How do you grip a surface made largely of exposed loop backbone and a few hydrophobic side chains? That is the problem at this site on a tail fibre assembly protein from Enterobacterales. A binder must cover the nonpolar patch while offering hydrogen bonds to the polar groups it shields from water.

Target sequence: MNNAILNDDLIAVQAGNIVVYNYDGETREYISESTEYLAVGVGIPANSCLDAPGAHKSGYAIRRSEDLNSWEYAPDHRGETVYSTDTGNTGRNHGAG

Starting minibinder, 63 residues: SKRLVVTFRPYRNEGPDTSPEVRIVEVRLEDDGTLEIIIAYPDENPDGTPVYKYAKITIREEN

In silico complex, binder last:
């Protein structure tokens, strides 16, 4: 599975392929898995890590932690339609308003 | 007709030295026809000090 050999700083000391898990540089949301060739002396790509995220979980996005050391589930409202009940029950006119 | 998809992806680590030149570290042709070019290139830190970085450029045909 992992063909490159990395030192403790995640820099290749033997060239080869490695599977990485990519996240967005701004939102830190998980994007994709990819196989990356590393030459000796280069490290893993920016905004990537070697530990796989957990399985998809409905209602949640997977996001790299702020210290970049782990994956977290975060509530994901992007795919939900926010419906307002009629204005008679909330303080705002929204869809959930 | 054929189009090319070109990507640019920086690596995490920095070179030990700085240089004004772009250098080719390695060129590879993958089995699927994707060309990979690993370069070292000059950049700047946010404070304006020079830094030397690595990146991978990939070039492939669009499907």
């Amino acid at each position: 599975m992992n063909n490159a050999i990395l030192n403790d700083d995640l820099i290749a000391v033997q060239a080869g392929n490695i599977v990485v898990y990519n996240y967005d540089g701004e939102t830190r949301e998980y994007i994709s898995e990819s196989t990356e060739y590393l030459a000796v002396g280069v490290g893993i790509p920016a905004n990537s890590c070697l530990d796989a995220p957990g399985a998809h979980k409905s209602g949640y996005a997977i996001r790299r932690s702020e210290d970049l050391n782990s994956w977290e589930y975060a509530p994901d409202h992007r795919g939900e339609t926010v419906y307002s009940t009629d204005t008679g029950n909330t303080g705002r006119n929204h869809g959930a308003g | 007709s054929k189009r090319l998809v070109v990507t640019f992806r920086p690596y995490r680590n920095e070179g030990p030295d700085t240089s004004p030149e772009v250098r080719i570290v390695e060129v590879r042709l993958e089995d699927d026809g994707t060309l990979e070019i690993i370069i070292a290139y000059p950049d700047e830190n946010p404070d304006g000090t020079p830094v030397y970085k690595y990146a991978k450029i990939t070039i492939r045909e669009e499907n």

All structures and outcomes here come from a computational model, so they are plausible predictions that no experiment has checked.

## Variant 1: positions 9 and 26

The pair p.Arg9Lys/p.Glu26Asp is inferior by the score to the starting design. Binder Lys9 still rests on target Pro45 and gains a salt bridge to target Glu36, but loses arginine's hydrogen bonds to target Asn22 and the Ala46 backbone. The shorter binder Asp26 hydrogen-bonds to target Tyr37 without packing against it as glutamate does. Either replacement could be responsible.

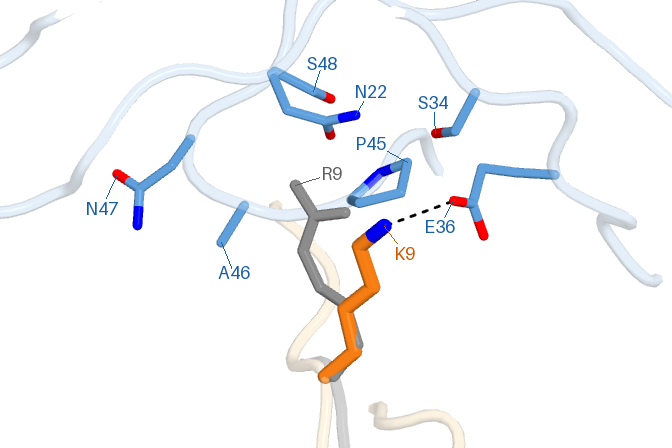
The p.Arg9Lys replacement, old side chain gray and new orange, with target residues including Asn22, Glu36 and Pro45 in blue. In every panel, a dashed line is a polar contact in that particular model; some don't hold up in repeat predictions, and the text doesn't count them.

## Variant 2: position 9

With p.Arg9Leu, predicted affinity is much lower, and the binder has no reliable placement. Leucine on this first strand cannot supply arginine's hydrogen bonds to target Asn22 and Ala46, which probably matters.

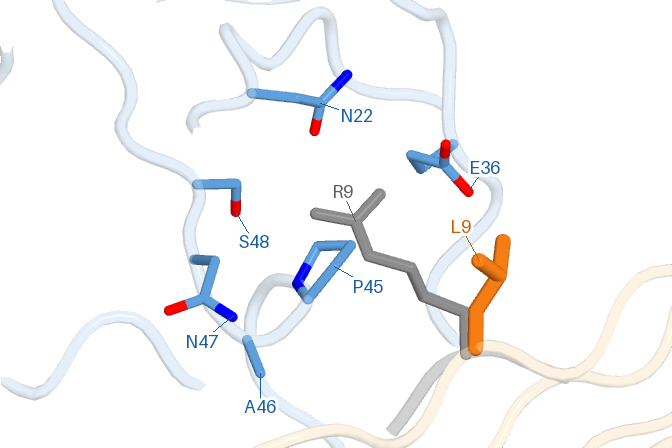
Here p.Arg9Leu is overlaid on the earlier pose, near target Asn22, Pro45 and Ala46.

## Variant 3: position 12

The replacement p.Arg12Asp is far inferior by the score. In the binder's loop, Arg12 pairs backbone to backbone with target Ile44, lies against it and hydrogen-bonds to the target Ser48 backbone. Aspartate yields no dependable pose; a short, negative side chain may suit this stretch of backbone poorly.

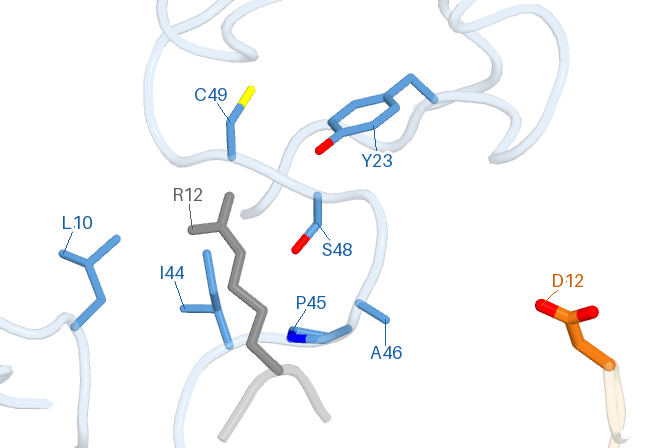
An overlay of p.Arg12Asp on the earlier pose, with target Ile44 and Ser48.

## Variant 4: positions 13 and 36

Predicted affinity is lower for p.Asn13Ser/p.Glu36Phe, and its placement is uncertain. Binder Asn13 touches target Ile11 and Val42 and hydrogen-bonds to the backbone of target Gly41 and Gly43, a span serine may not cover. Binder Glu36 only grazes target Tyr37, though phenylalanine there could also contribute.

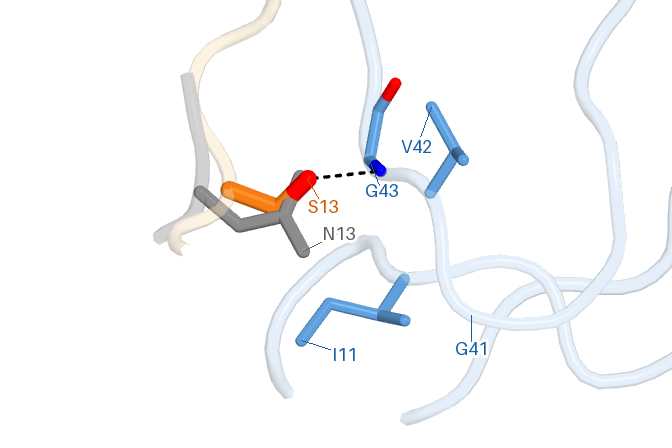
A view of p.Asn13Ser beside target Ile11, Gly41, Val42 and Gly43.

## Variant 5: position 12

By the score, p.Arg12Phe is far inferior. No convincing complex emerges. The ring may fit badly where arginine's flexible chain lies along target Ile44, and it cannot hydrogen-bond to target Ser48.

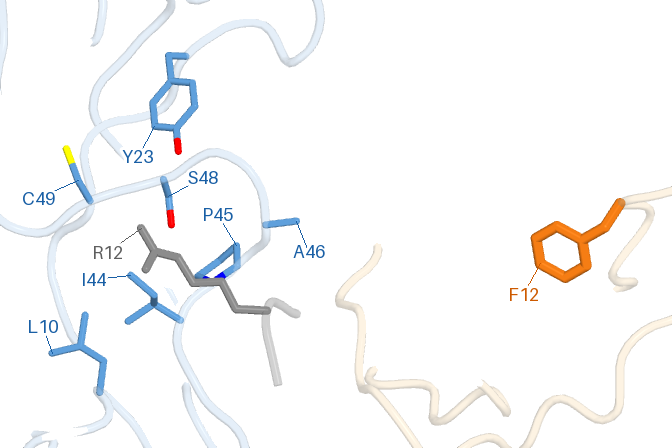
The earlier pose with p.Arg12Phe superimposed, near target Ile44 and Ser48.

## Variant 6: positions 12 and 28

Combining p.Arg12Pro/p.Arg28Tyr gives much lower predicted affinity, with no settled pose. Proline lacks a backbone NH and could disrupt the pairing with target Ile44. The binder also gives up Arg28, which leans on target Tyr37, so the blame cannot be divided.

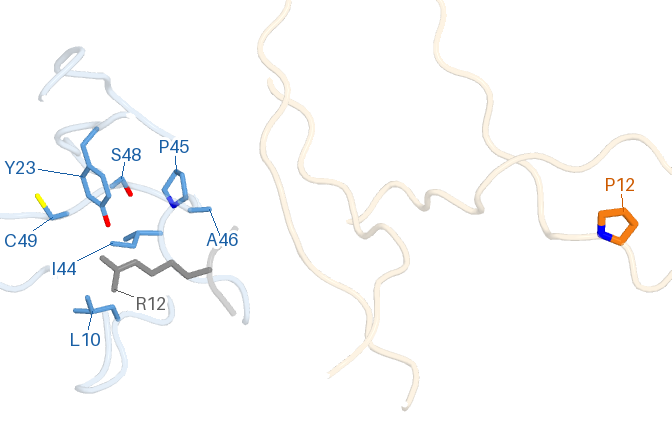
The p.Arg12Pro replacement laid onto the earlier pose, beside target Ile44 and Pro45.

## Variant 7: position 12

The variant p.Arg12Gln is superior by the score and becomes the current lead. Binder Gln12 keeps arginine's contacts with target Ile44 and Ser48, and adds packing against target Pro45 and a hydrogen bond to its backbone. A flexible, neutral amide seems well matched to these exposed peptide groups.

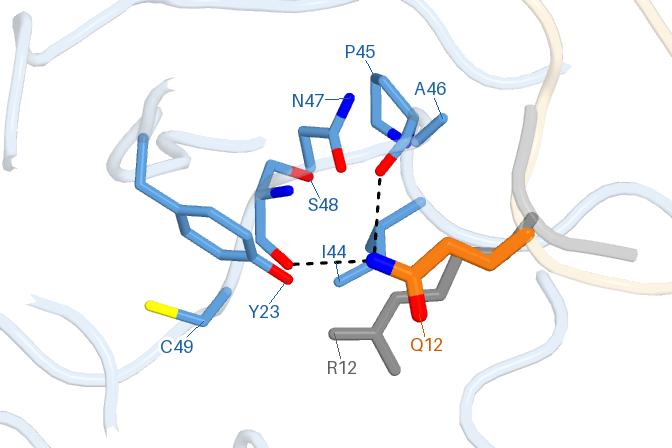
A close-up of p.Arg12Gln with target Ile44, Pro45 and Ser48.

## Variant 8: position 11

Adding p.Tyr11Leu makes predicted affinity much lower than the current lead's. Leucine still meets target Val42, Ile44 and Pro45, but loses tyrosine's contact with target Leu38 and its hydrogen bond to the Tyr37 backbone. The binder shifts, and its Arg9 loses the bond to target Ala46. Leucine's branched shape may sit awkwardly here.

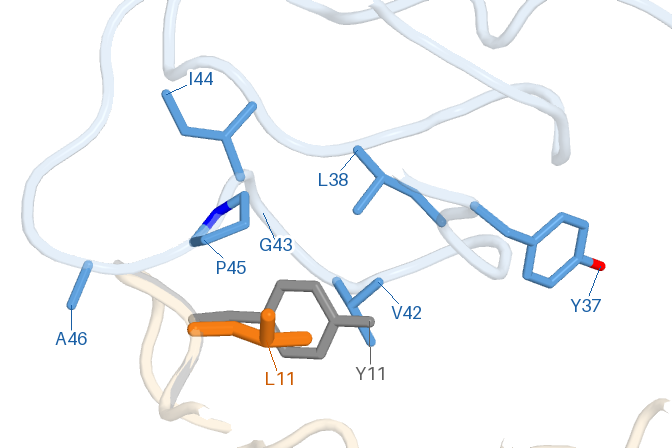
The p.Tyr11Leu replacement among target Tyr37, Leu38, Val42 and Pro45.

## Variant 9: position 26

With p.Glu26Phe, the design is far inferior by the score. Phenylalanine preserves packing against target Tyr37 but cannot make glutamate's hydrogen bond to it. That loss appears to outweigh a new contact between binder Gln12 and target Ala46.

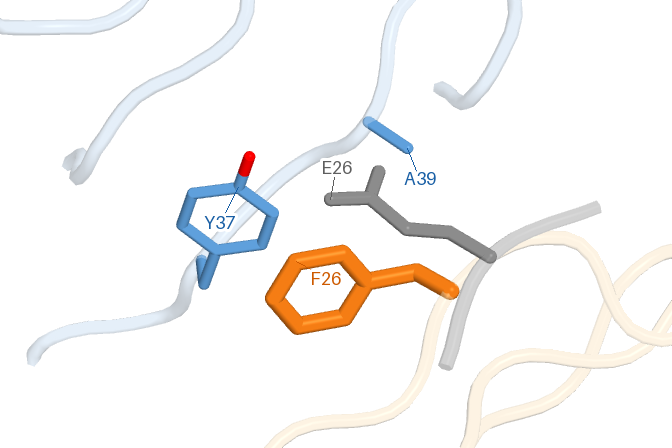
A view of p.Glu26Phe with target Tyr37 and Ala39.

## Variant 10: position 11

Predicted affinity is much lower with p.Tyr11Trp, which cannot be placed reliably. The larger indole may not fit where tyrosine nestles against target Leu38, Val42, Ile44 and Pro45.

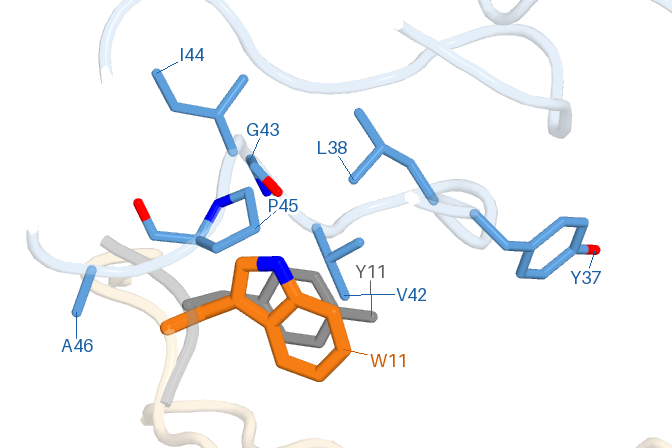
Here p.Tyr11Trp is superimposed on the earlier pose, near target Leu38, Val42 and Pro45.

## Variant 11: position 28

The replacement p.Arg28Phe proves far inferior by the score. Binder Arg28 lies against target Tyr37, and although another ring might seem a natural partner, phenylalanine gives no trustworthy pose. Arginine's charge or flexibility may be needed.

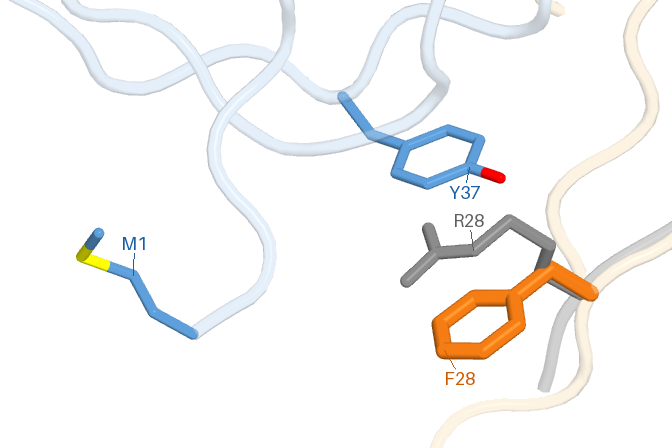
A close-up of p.Arg28Phe beside target Met1 and Tyr37.

## Variant 12: positions 11 and 54

Predicted affinity is higher for p.Tyr11Met/p.Tyr54Phe, and both join Gln12 in the current lead. Binder Met11 retains only target Val42 and Pro45 among tyrosine's partners, while binder Phe54 covers target Val42 as before. Binder Gln12 trades its contacts with target Pro45 and Ser48 for packing and backbone pairing with Gly43, and binder Lys56 gains a hydrogen bond to the target Tyr37 backbone. Unbranched methionine may adapt where leucine and tryptophan cannot, but neither replacement can be credited alone.

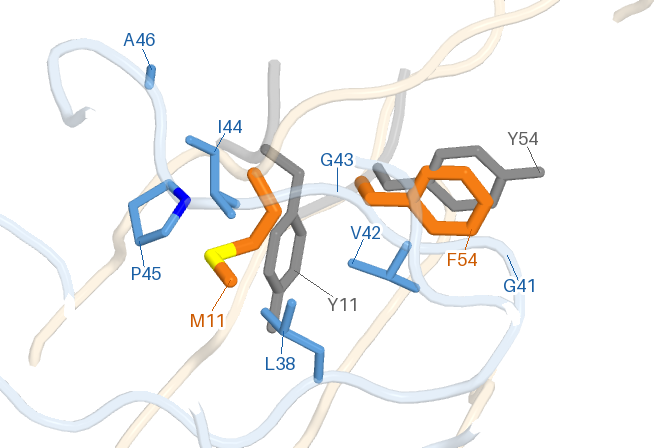
The pair p.Tyr11Met/p.Tyr54Phe with target Val42, Gly43 and Pro45.

## Variant 13: position 36

By the score, p.Glu36Asp is inferior. Either binder residue merely brushes target Tyr37, and binder Arg28 picks up a contact with target Met1. These contacts do not explain the decline.

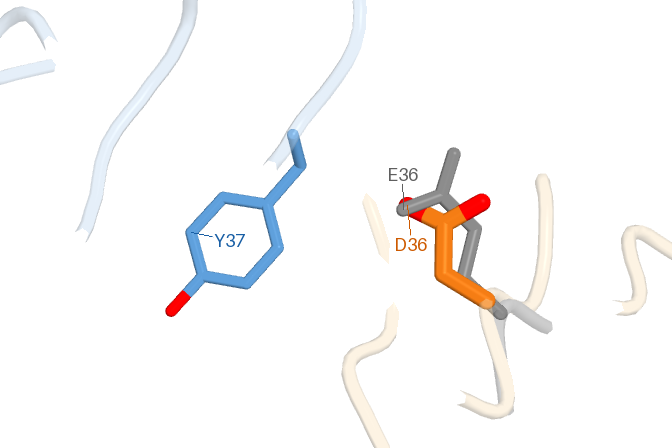
The binder's p.Glu36Asp replacement next to target Tyr37.

## Variant 14: positions 13 and 38

For p.Asn13Met/p.Ile38Val, predicted affinity is much lower and the pose is unresolved. Methionine lacks the amide of binder Asn13, which in the current lead hydrogen-bonds to the target Gly41 backbone. Valine shortens a side chain resting on target Tyr37. Either could hurt.

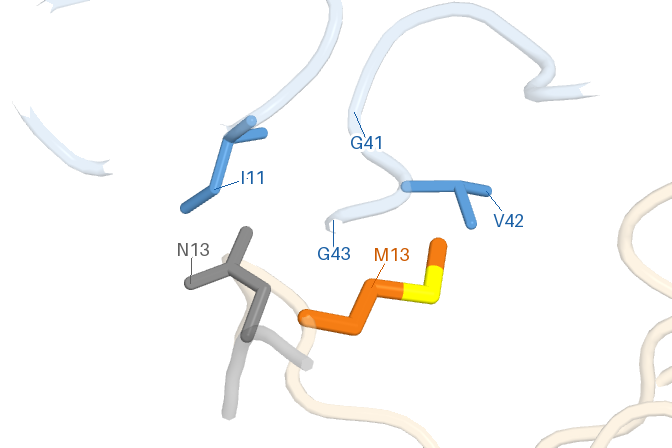
A view of p.Asn13Met near target Ile11 and Gly41.

## Variant 15: positions 9 and 36

The combination p.Arg9Tyr/p.Glu36Trp is far inferior by the score, with no credible placement. Tyrosine cannot reproduce the salt bridge that binder Arg9 now makes to target Glu36, and may miss target Asn22. Bulky tryptophan at the interface's edge could add to the cost.

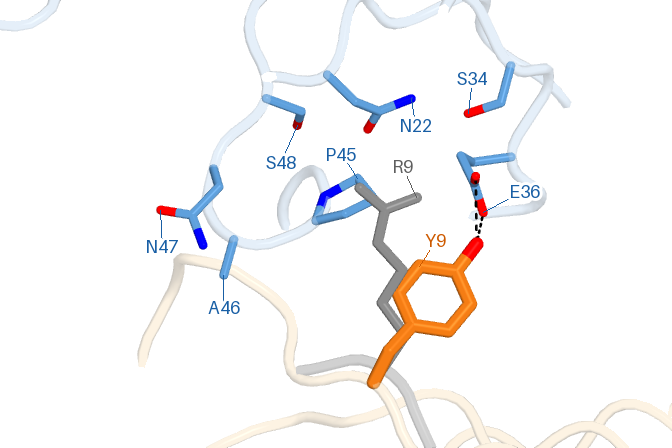
The p.Arg9Tyr replacement with target Asn22, Glu36 and Pro45.

## Variant 16: positions 28 and 54

Together, p.Arg28Tyr/p.Phe54Met leave predicted affinity much lower. They alter the binder's contacts with target Tyr37 and Val42, respectively, and the pose becomes uncertain. The result agrees with the other aromatic replacements at position 28, though methionine may share the blame.

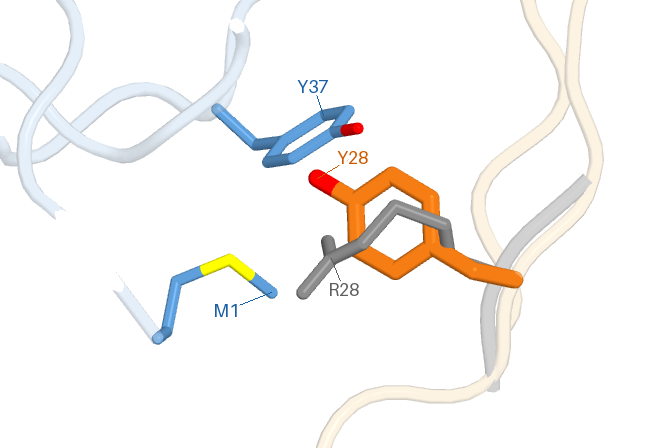
An overlay of p.Arg28Tyr on the earlier pose, beside target Met1 and Tyr37.

## Variant 17: position 52

With p.Tyr52Gln, the design is superior by the score and takes over as the current lead. Neither residue contacts the target steadily, so the effect is presumably indirect. Binder Met11 gains packing against target Gly43 and Ile44, while binder Gln12 leaves Gly43 and regains its hydrogen bond to the target Pro45 backbone.

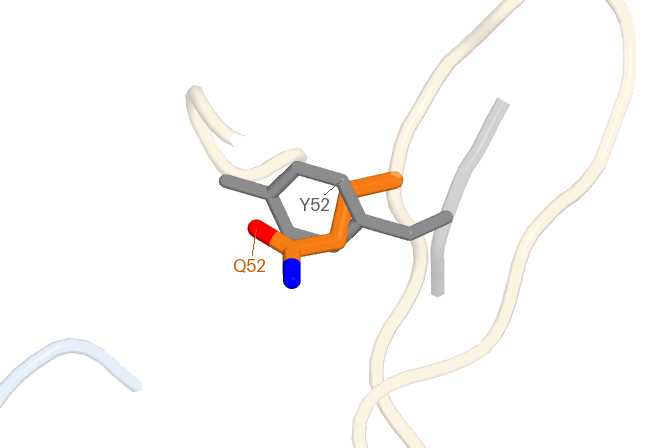
A close-up of p.Tyr52Gln, with no target residue near enough to draw.

## Variant 18: position 54

Predicted affinity is much lower after p.Phe54Gln, and no firm pose remains. A polar amide is probably a poor substitute for the ring covering hydrophobic target Val42.

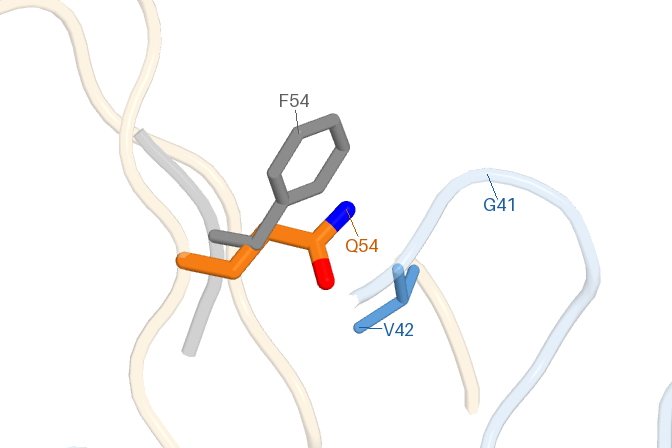
Here p.Phe54Gln is laid onto the earlier pose, near target Gly41 and Val42.

## What the predictions favor

The best design overall carries p.Tyr11Met/p.Arg12Gln/p.Tyr52Gln/p.Tyr54Phe. It is far superior by the score to the start, and its interface is modelled with confidence.

Final sequence: SKRLVVTFRPMQNEGPDTSPEVRIVEVRLEDDGTLEIIIAYPDENPDGTPVQKFAKITIREEN

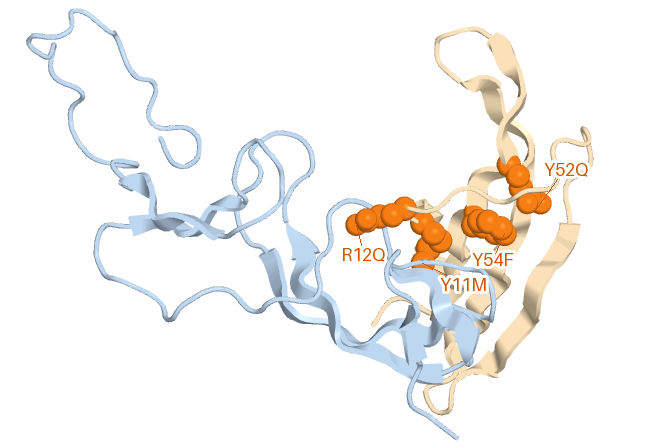
The whole final complex, target pale blue and binder pale orange, with side chains that differ from the start as orange spheres.

The predictions favor a binder whose residues 9 to 13 follow the target loop from Gly41 to Ser48. Binder Pro10 and Gln12 pair with the target backbone at Ala46 and Ile44, and amide side chains at binder positions 12 and 13 suit the neighbouring peptide groups. Binder Arg9 ties together target Asn22, Glu36 and Ala46. For the nonpolar patch, the preferred combination is a flexible methionine at binder position 11 and a phenylalanine at 54, both against target Val42.

Around target Tyr37, the favored binder residues are a hydrogen-bonding Glu26, Arg28 and Ile38 for packing, and Lys56, which also forms a salt bridge with target Glu36. Away from the interface, glutamine is preferred to tyrosine at binder position 52.

Single replacements in the binder argue against leucine at 9, leucine or tryptophan at 11, aspartate at 12, glutamine at 54, and phenylalanine at 12, 26 or 28. Above all, the predictions discourage trading the binder's polar contact residues for hydrophobic bulk.